# Fitting a Helical Minibinder to a J Domain-Containing Protein

How does a small protein grip a surface where aromatic rings lie among charged and polar groups? Covering a ring displaces water, but burying a polar neighbor without a partner has a cost. That is the problem posed by our target, a J domain-containing protein from the wasp family Vespidae.

Here is the target: MDIYDYYNKLGCSMDSSYEDIKHAYYHRARQLHPDKTIGTEENTKEFQLLAEAWSILKDPDLRKKYDTECKQAELESNNIIVHATVHSHELQATNKKDVLSFPCRCGNYYKIDKEILEEKNCSIYVTCEEFVVEVLK

And here is the starting binder, 69 residues long: SREEEARRALEEMRRLLAELREVMAAEDPDRAKKARAIMDEFFNYFDLLDDDNDEAEALFDEFIAALQQ

We compare each mutant with the baseline, the best design so far. All structures and changes in binding come from computer evaluation of predicted interfaces; none is measured.

## Ala35Lys

Ala35Lys, in the binder's second helix, is predicted to leave binding about the same. Alanine grazes the target's Pro34 and Ile38, while lysine finds no lasting partner. The binder shifts, trading contacts with the target's Arg30, Asp35 and Ile38 for others with His33 and Phe47, and bringing its own Asp40 near the target's like-charged Asp35. We keep alanine.

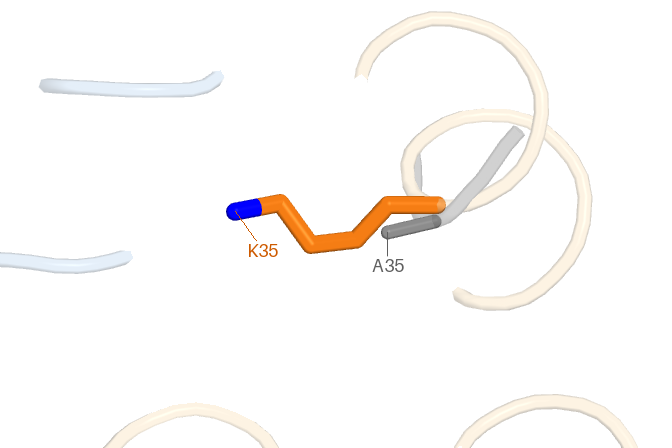
Ala35Lys, with the old binder laid onto the new pose: old side chains are gray, new ones orange and target residues blue, though none is close enough to appear here. The close-ups each come from a single predicted structure, whose polar contacts are dashed; the text follows the consensus of the predictions, so the two can differ.

## Gln68Met

In the third helix, Gln68Met is computed to be roughly neutral. Glutamine rests against the target's Phe47, and methionine also reaches Gln48 and Ala51. Touching more residues brings no clear gain, so the baseline stands.

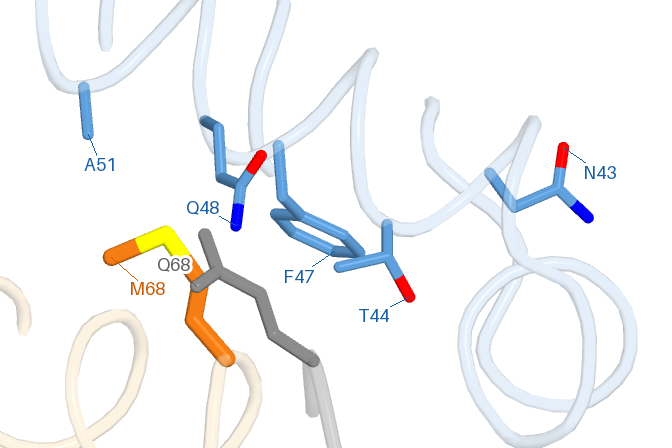
Gln68Met with the target's Phe47, Gln48 and Ala51.

## Glu57Asp

Glu57Asp, also in the third helix, makes little predicted difference. The shorter acid preserves the salt bridge to the target's Lys22 and adds a hydrogen bond to Tyr26. Either length seems able to deliver the charge, and glutamate stays.

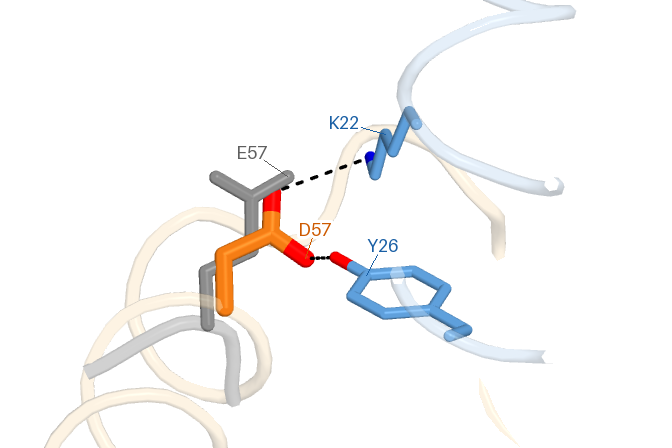
Glu57Asp beside the target's Lys22 and Tyr26.

## Arg31Tyr

The second-helix mutant Arg31Tyr is predicted to bind about as tightly as the baseline. Both side chains lie against the target's Ile38, and tyrosine adds a hydrogen bond to its backbone, perhaps merely replacing one to water. Arginine remains.

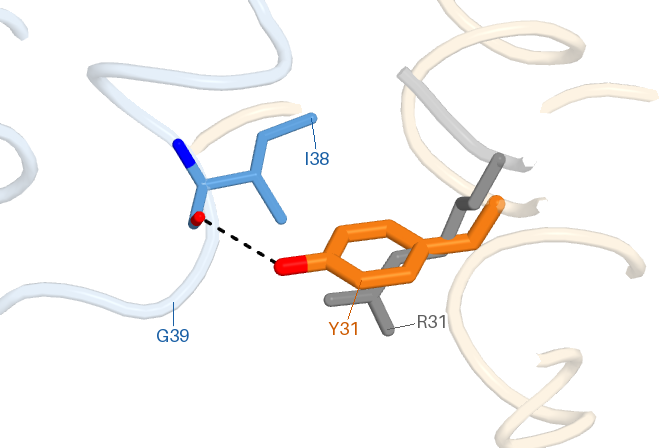
Arg31Tyr near the target's Ile38 and Gly39.

## Asp51Thr

Asp51Thr, in the loop between these helices, leaves predicted binding essentially unchanged. Aspartate sits near the target's like-charged Glu19 and makes a backbone hydrogen bond to Lys22; threonine holds neither contact. Relieved repulsion may offset the lost bond, and we retain aspartate.

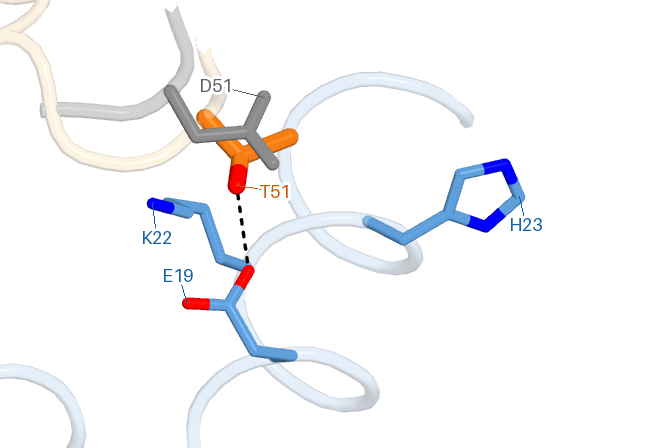
Asp51Thr with the target's Glu19, Lys22 and His23.

## Ala35Ile

Ala35Ile is predicted to strengthen binding. Where alanine only brushes the target's Pro34, isoleucine settles against it, plausibly because a branched hydrocarbon suits the nonpolar proline ring. Elsewhere, binder Phe43 gains the target's Ala29 and binder Gln68 its Gln48, while binder Met24 loses its Ile38. This mutant becomes the baseline.

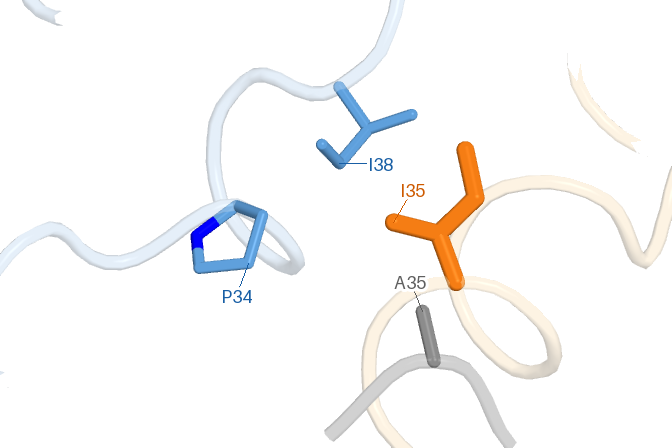
Ala35Ile beside the target's Pro34 and Ile38.

## Ile35Phe

With Ile35Phe, the design is predicted to bind far more weakly. The ring meets the target's Ile38 instead of Pro34, and binder Asp51 loses its backbone hydrogen bond to the target's Lys22. Both residues are hydrophobic, so shape probably matters here. Isoleucine stays.

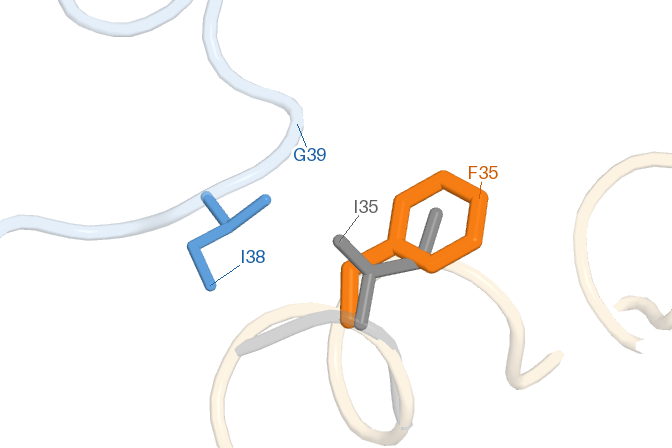
Ile35Phe with the target's Ile38 and Gly39, the old binder laid onto the new pose.

## Phe43Tyr

Phe43Tyr, in the second helix, is computed to be highly unfavorable. Phenylalanine covers the target's Ala29 and Arg30, but the mutant cannot be placed reliably, so we have no new contacts to read. The hydroxyl may be hard to accommodate, though that is conjecture. We keep phenylalanine.

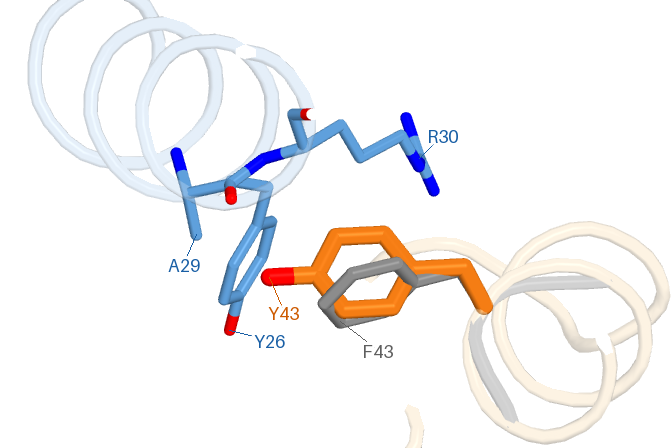
Phe43Tyr laid onto the earlier design's pose, with the target's Tyr26, Ala29 and Arg30.

## Phe60Leu

In the third helix, Phe60Leu is predicted to weaken binding greatly. Phenylalanine nestles among the target's Tyr25, Tyr26 and Ala29; with leucine, the arrangement of the complex is uncertain. A smaller, nonplanar side chain may fail to span that patch. The baseline holds.

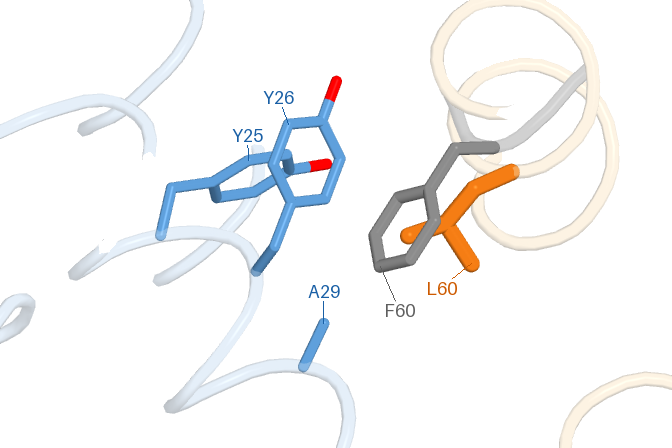
Phe60Leu with the target's Tyr25, Tyr26 and Ala29.

## Gln68Thr

The Gln68Thr mutant is predicted to bind more tightly. Both residues touch the target's Phe47 and Gln48, but glutamine's hydrogen bond to the Phe47 backbone gives way to one between the binder's backbone and Gln48. A shorter side chain may sacrifice less freedom on binding. We carry threonine forward alongside Ile35.

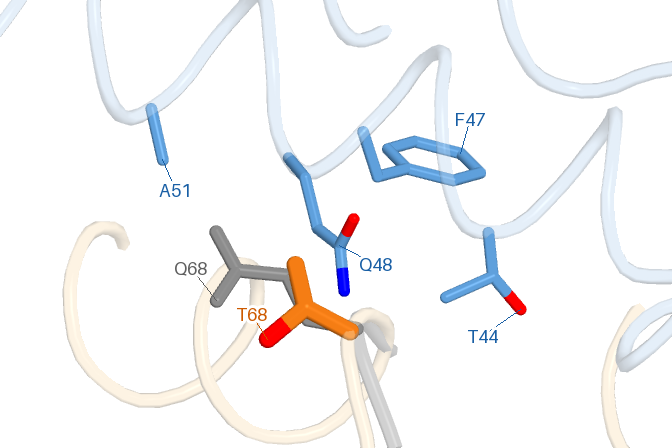
Gln68Thr among the target's Thr44, Phe47, Gln48 and Ala51.

## Arg36Gly

Arg36Gly, in the second helix, is computed to be favorable. The backbone hydrogen bond to the target's His33 survives, and binder Ile64 gains contact with the target's Tyr25. Glycine usually costs helix stability, but shedding a bulky side chain may let the binder seat better. It joins the baseline.

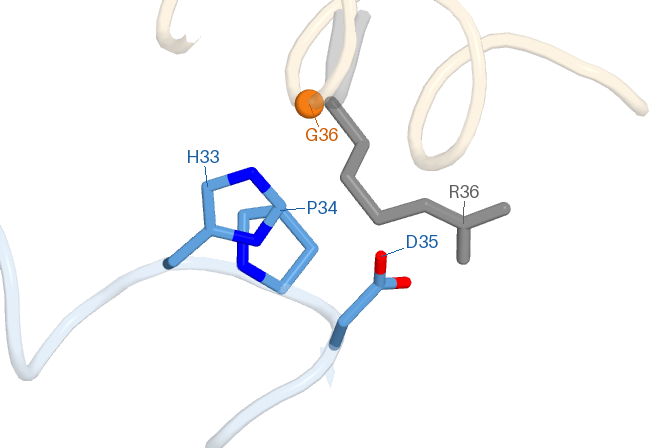
Arg36Gly near the target's His33, Pro34 and Asp35.

## Leu67Val

Leu67Val, in the third helix, is predicted to weaken binding sharply. Valine still touches the target's Phe47, as leucine does, but binder Ile64 loses the target's Tyr25. That modest change hardly explains so large a drop; valine may cover the ring less well. Leucine remains.

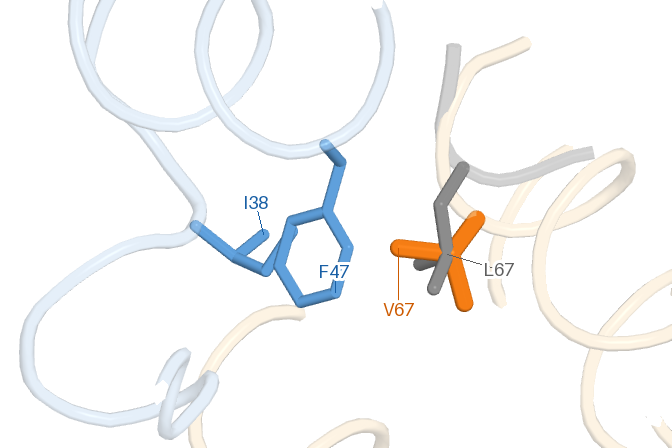
Leu67Val with the target's Ile38 and Phe47.

## Phe46Tyr

The second-helix mutant Phe46Tyr is predicted to bind much more weakly. Either ring lies against the target's Tyr26. Binder Asp47 even gains a hydrogen bond to that tyrosine, and binder Glu57 leans on the target's Lys22. These contacts do not explain the loss, though partly burying a hydroxyl could. We keep phenylalanine.

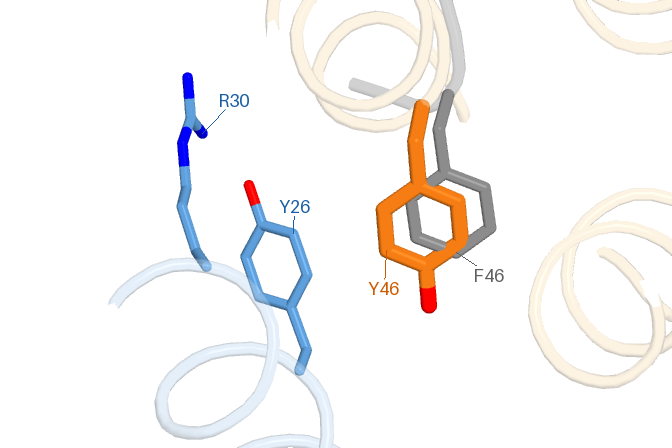
Phe46Tyr beside the target's Tyr26 and Arg30.

## Phe60Leu with Gly36 and Thr68

On the present baseline, Phe60Leu is again computed to be strongly unfavorable. Leucine retains the target's Tyr26 but gives up Tyr25 and Ala29. The binder shifts, making some new contacts while its Gly36 loses the target's His33 and its Ile64 loses Tyr25. The phenyl ring may help position the whole interface, and it stays.

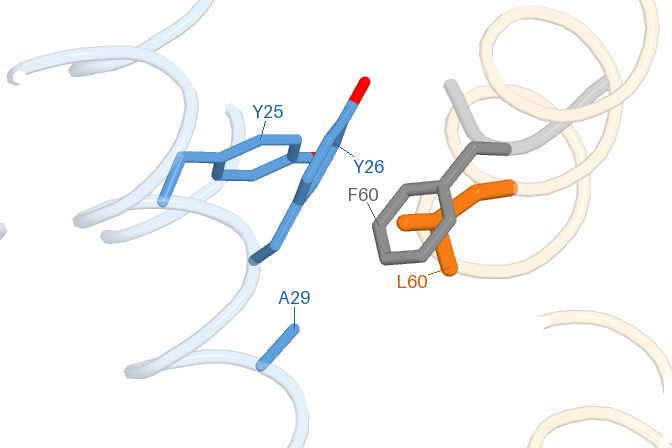
Phe60Leu among the target's Tyr25, Tyr26 and Ala29.

## Asp47Gln

Asp47Gln, in the second helix, is predicted to weaken binding. A salt bridge to the target's Arg30 becomes a hydrogen bond from a neutral amide. Binder Phe43 adds a backbone bond to that arginine, but binder Gly36 and Ile64 lose the target's His33 and Tyr25, respectively. The charge appears useful, and we retain aspartate.

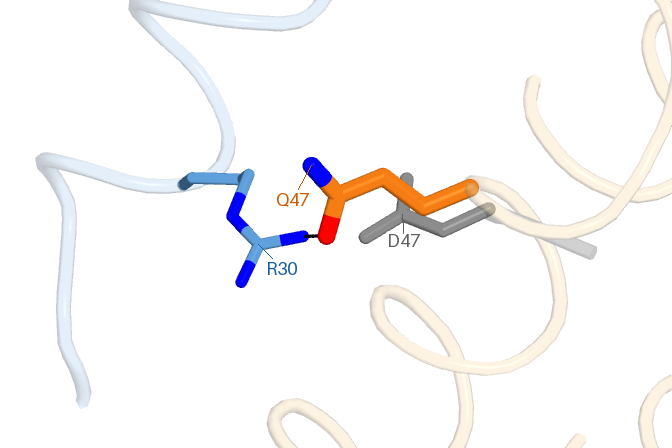
Asp47Gln with the target's Arg30.

## Phe60Ala

For Phe60Ala, the prediction is far weaker binding. Of the ring's target partners, alanine keeps only Tyr26. Binder Asp61 and Ile64 also engage Tyr26, losing a hydrogen bond to the target's Tyr25 and contact with its Phe47, respectively. As with leucine, rearrangement apparently cannot replace the ring, and the baseline stands.

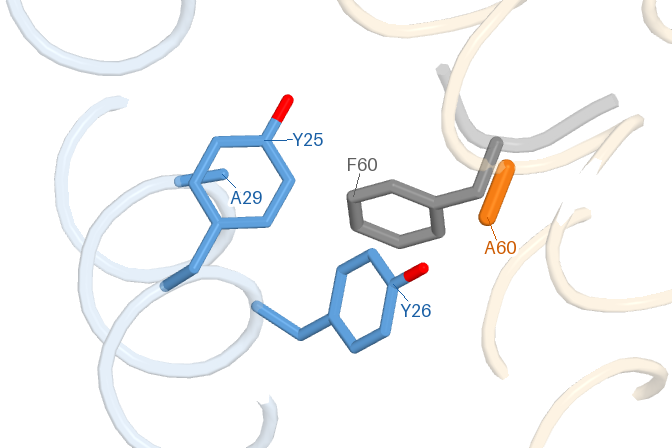
Phe60Ala with the target's Tyr25, Tyr26 and Ala29.

## Ala32Arg

Ala32Arg, in the second helix, is predicted to strengthen binding. Alanine scarcely reaches the target's Pro34 and Thr40, whereas arginine lies along Pro34 and hydrogen-bonds to its backbone. A hydrocarbon stem with a donor tip plausibly suits both the proline ring and its carbonyl. We adopt the substitution.

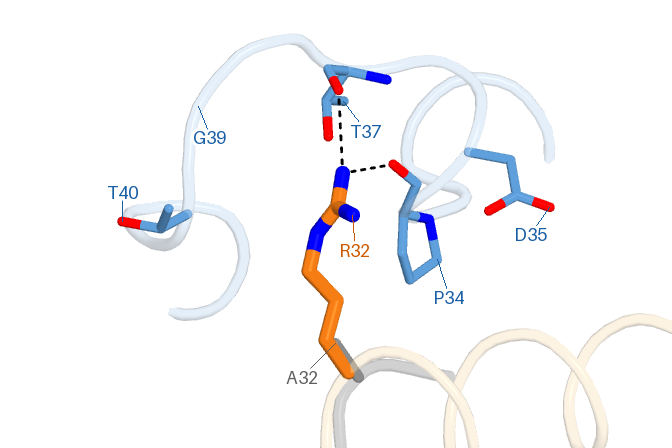
Ala32Arg among the target's Pro34, Asp35, Thr37, Gly39 and Thr40.

## Ala32Arg/Ala35Ile/Arg36Gly/Gln68Thr

The best design overall carries Ala32Arg/Ala35Ile/Arg36Gly/Gln68Thr. It is predicted to bind far more tightly than the starting binder, with a confidently modelled interface.

Here is its sequence: SREEEARRALEEMRRLLAELREVMAAEDPDRRKKIGAIMDEFFNYFDLLDDDNDEAEALFDEFIAALTQ

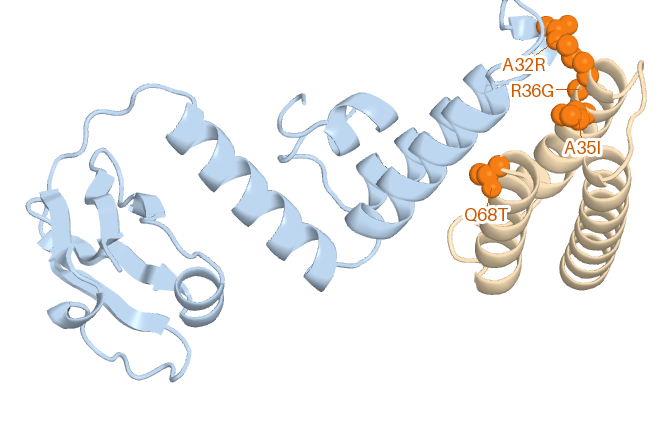
The final complex, with the target pale blue, the binder pale orange and side chains that differ from the start as orange spheres.

So what does this target want? The predictions favor a core of binder phenylalanines: Phe43 against the target's Ala29 and Arg30, Phe46 against its Tyr26, and Phe60 across its Tyr25, Tyr26 and Ala29. Beside them, binder Met39, Ile64, Leu67 and a compact Thr68 gather around the target's Phe47.

Around that core, the modelled interface pairs binder acids with target bases: Asp47 with Arg30, Glu57 with Lys22 and Asp61 with Lys58, although no mutant tests that last pair. Near the target's His33 and Pro34, the predictions favor a long hydrogen-bond donor at binder position 32, glycine at 36 and a branched aliphatic residue at 35, even though Ile35 is no longer among the main contacts in the final complex.

They argue against adding hydroxyls at binder positions 43 and 46, shrinking 60 or 67, putting phenylalanine at 35, or neutralizing 47. Extra contacts alone, as at 31 or with methionine at 68, are no guarantee of tighter predicted binding.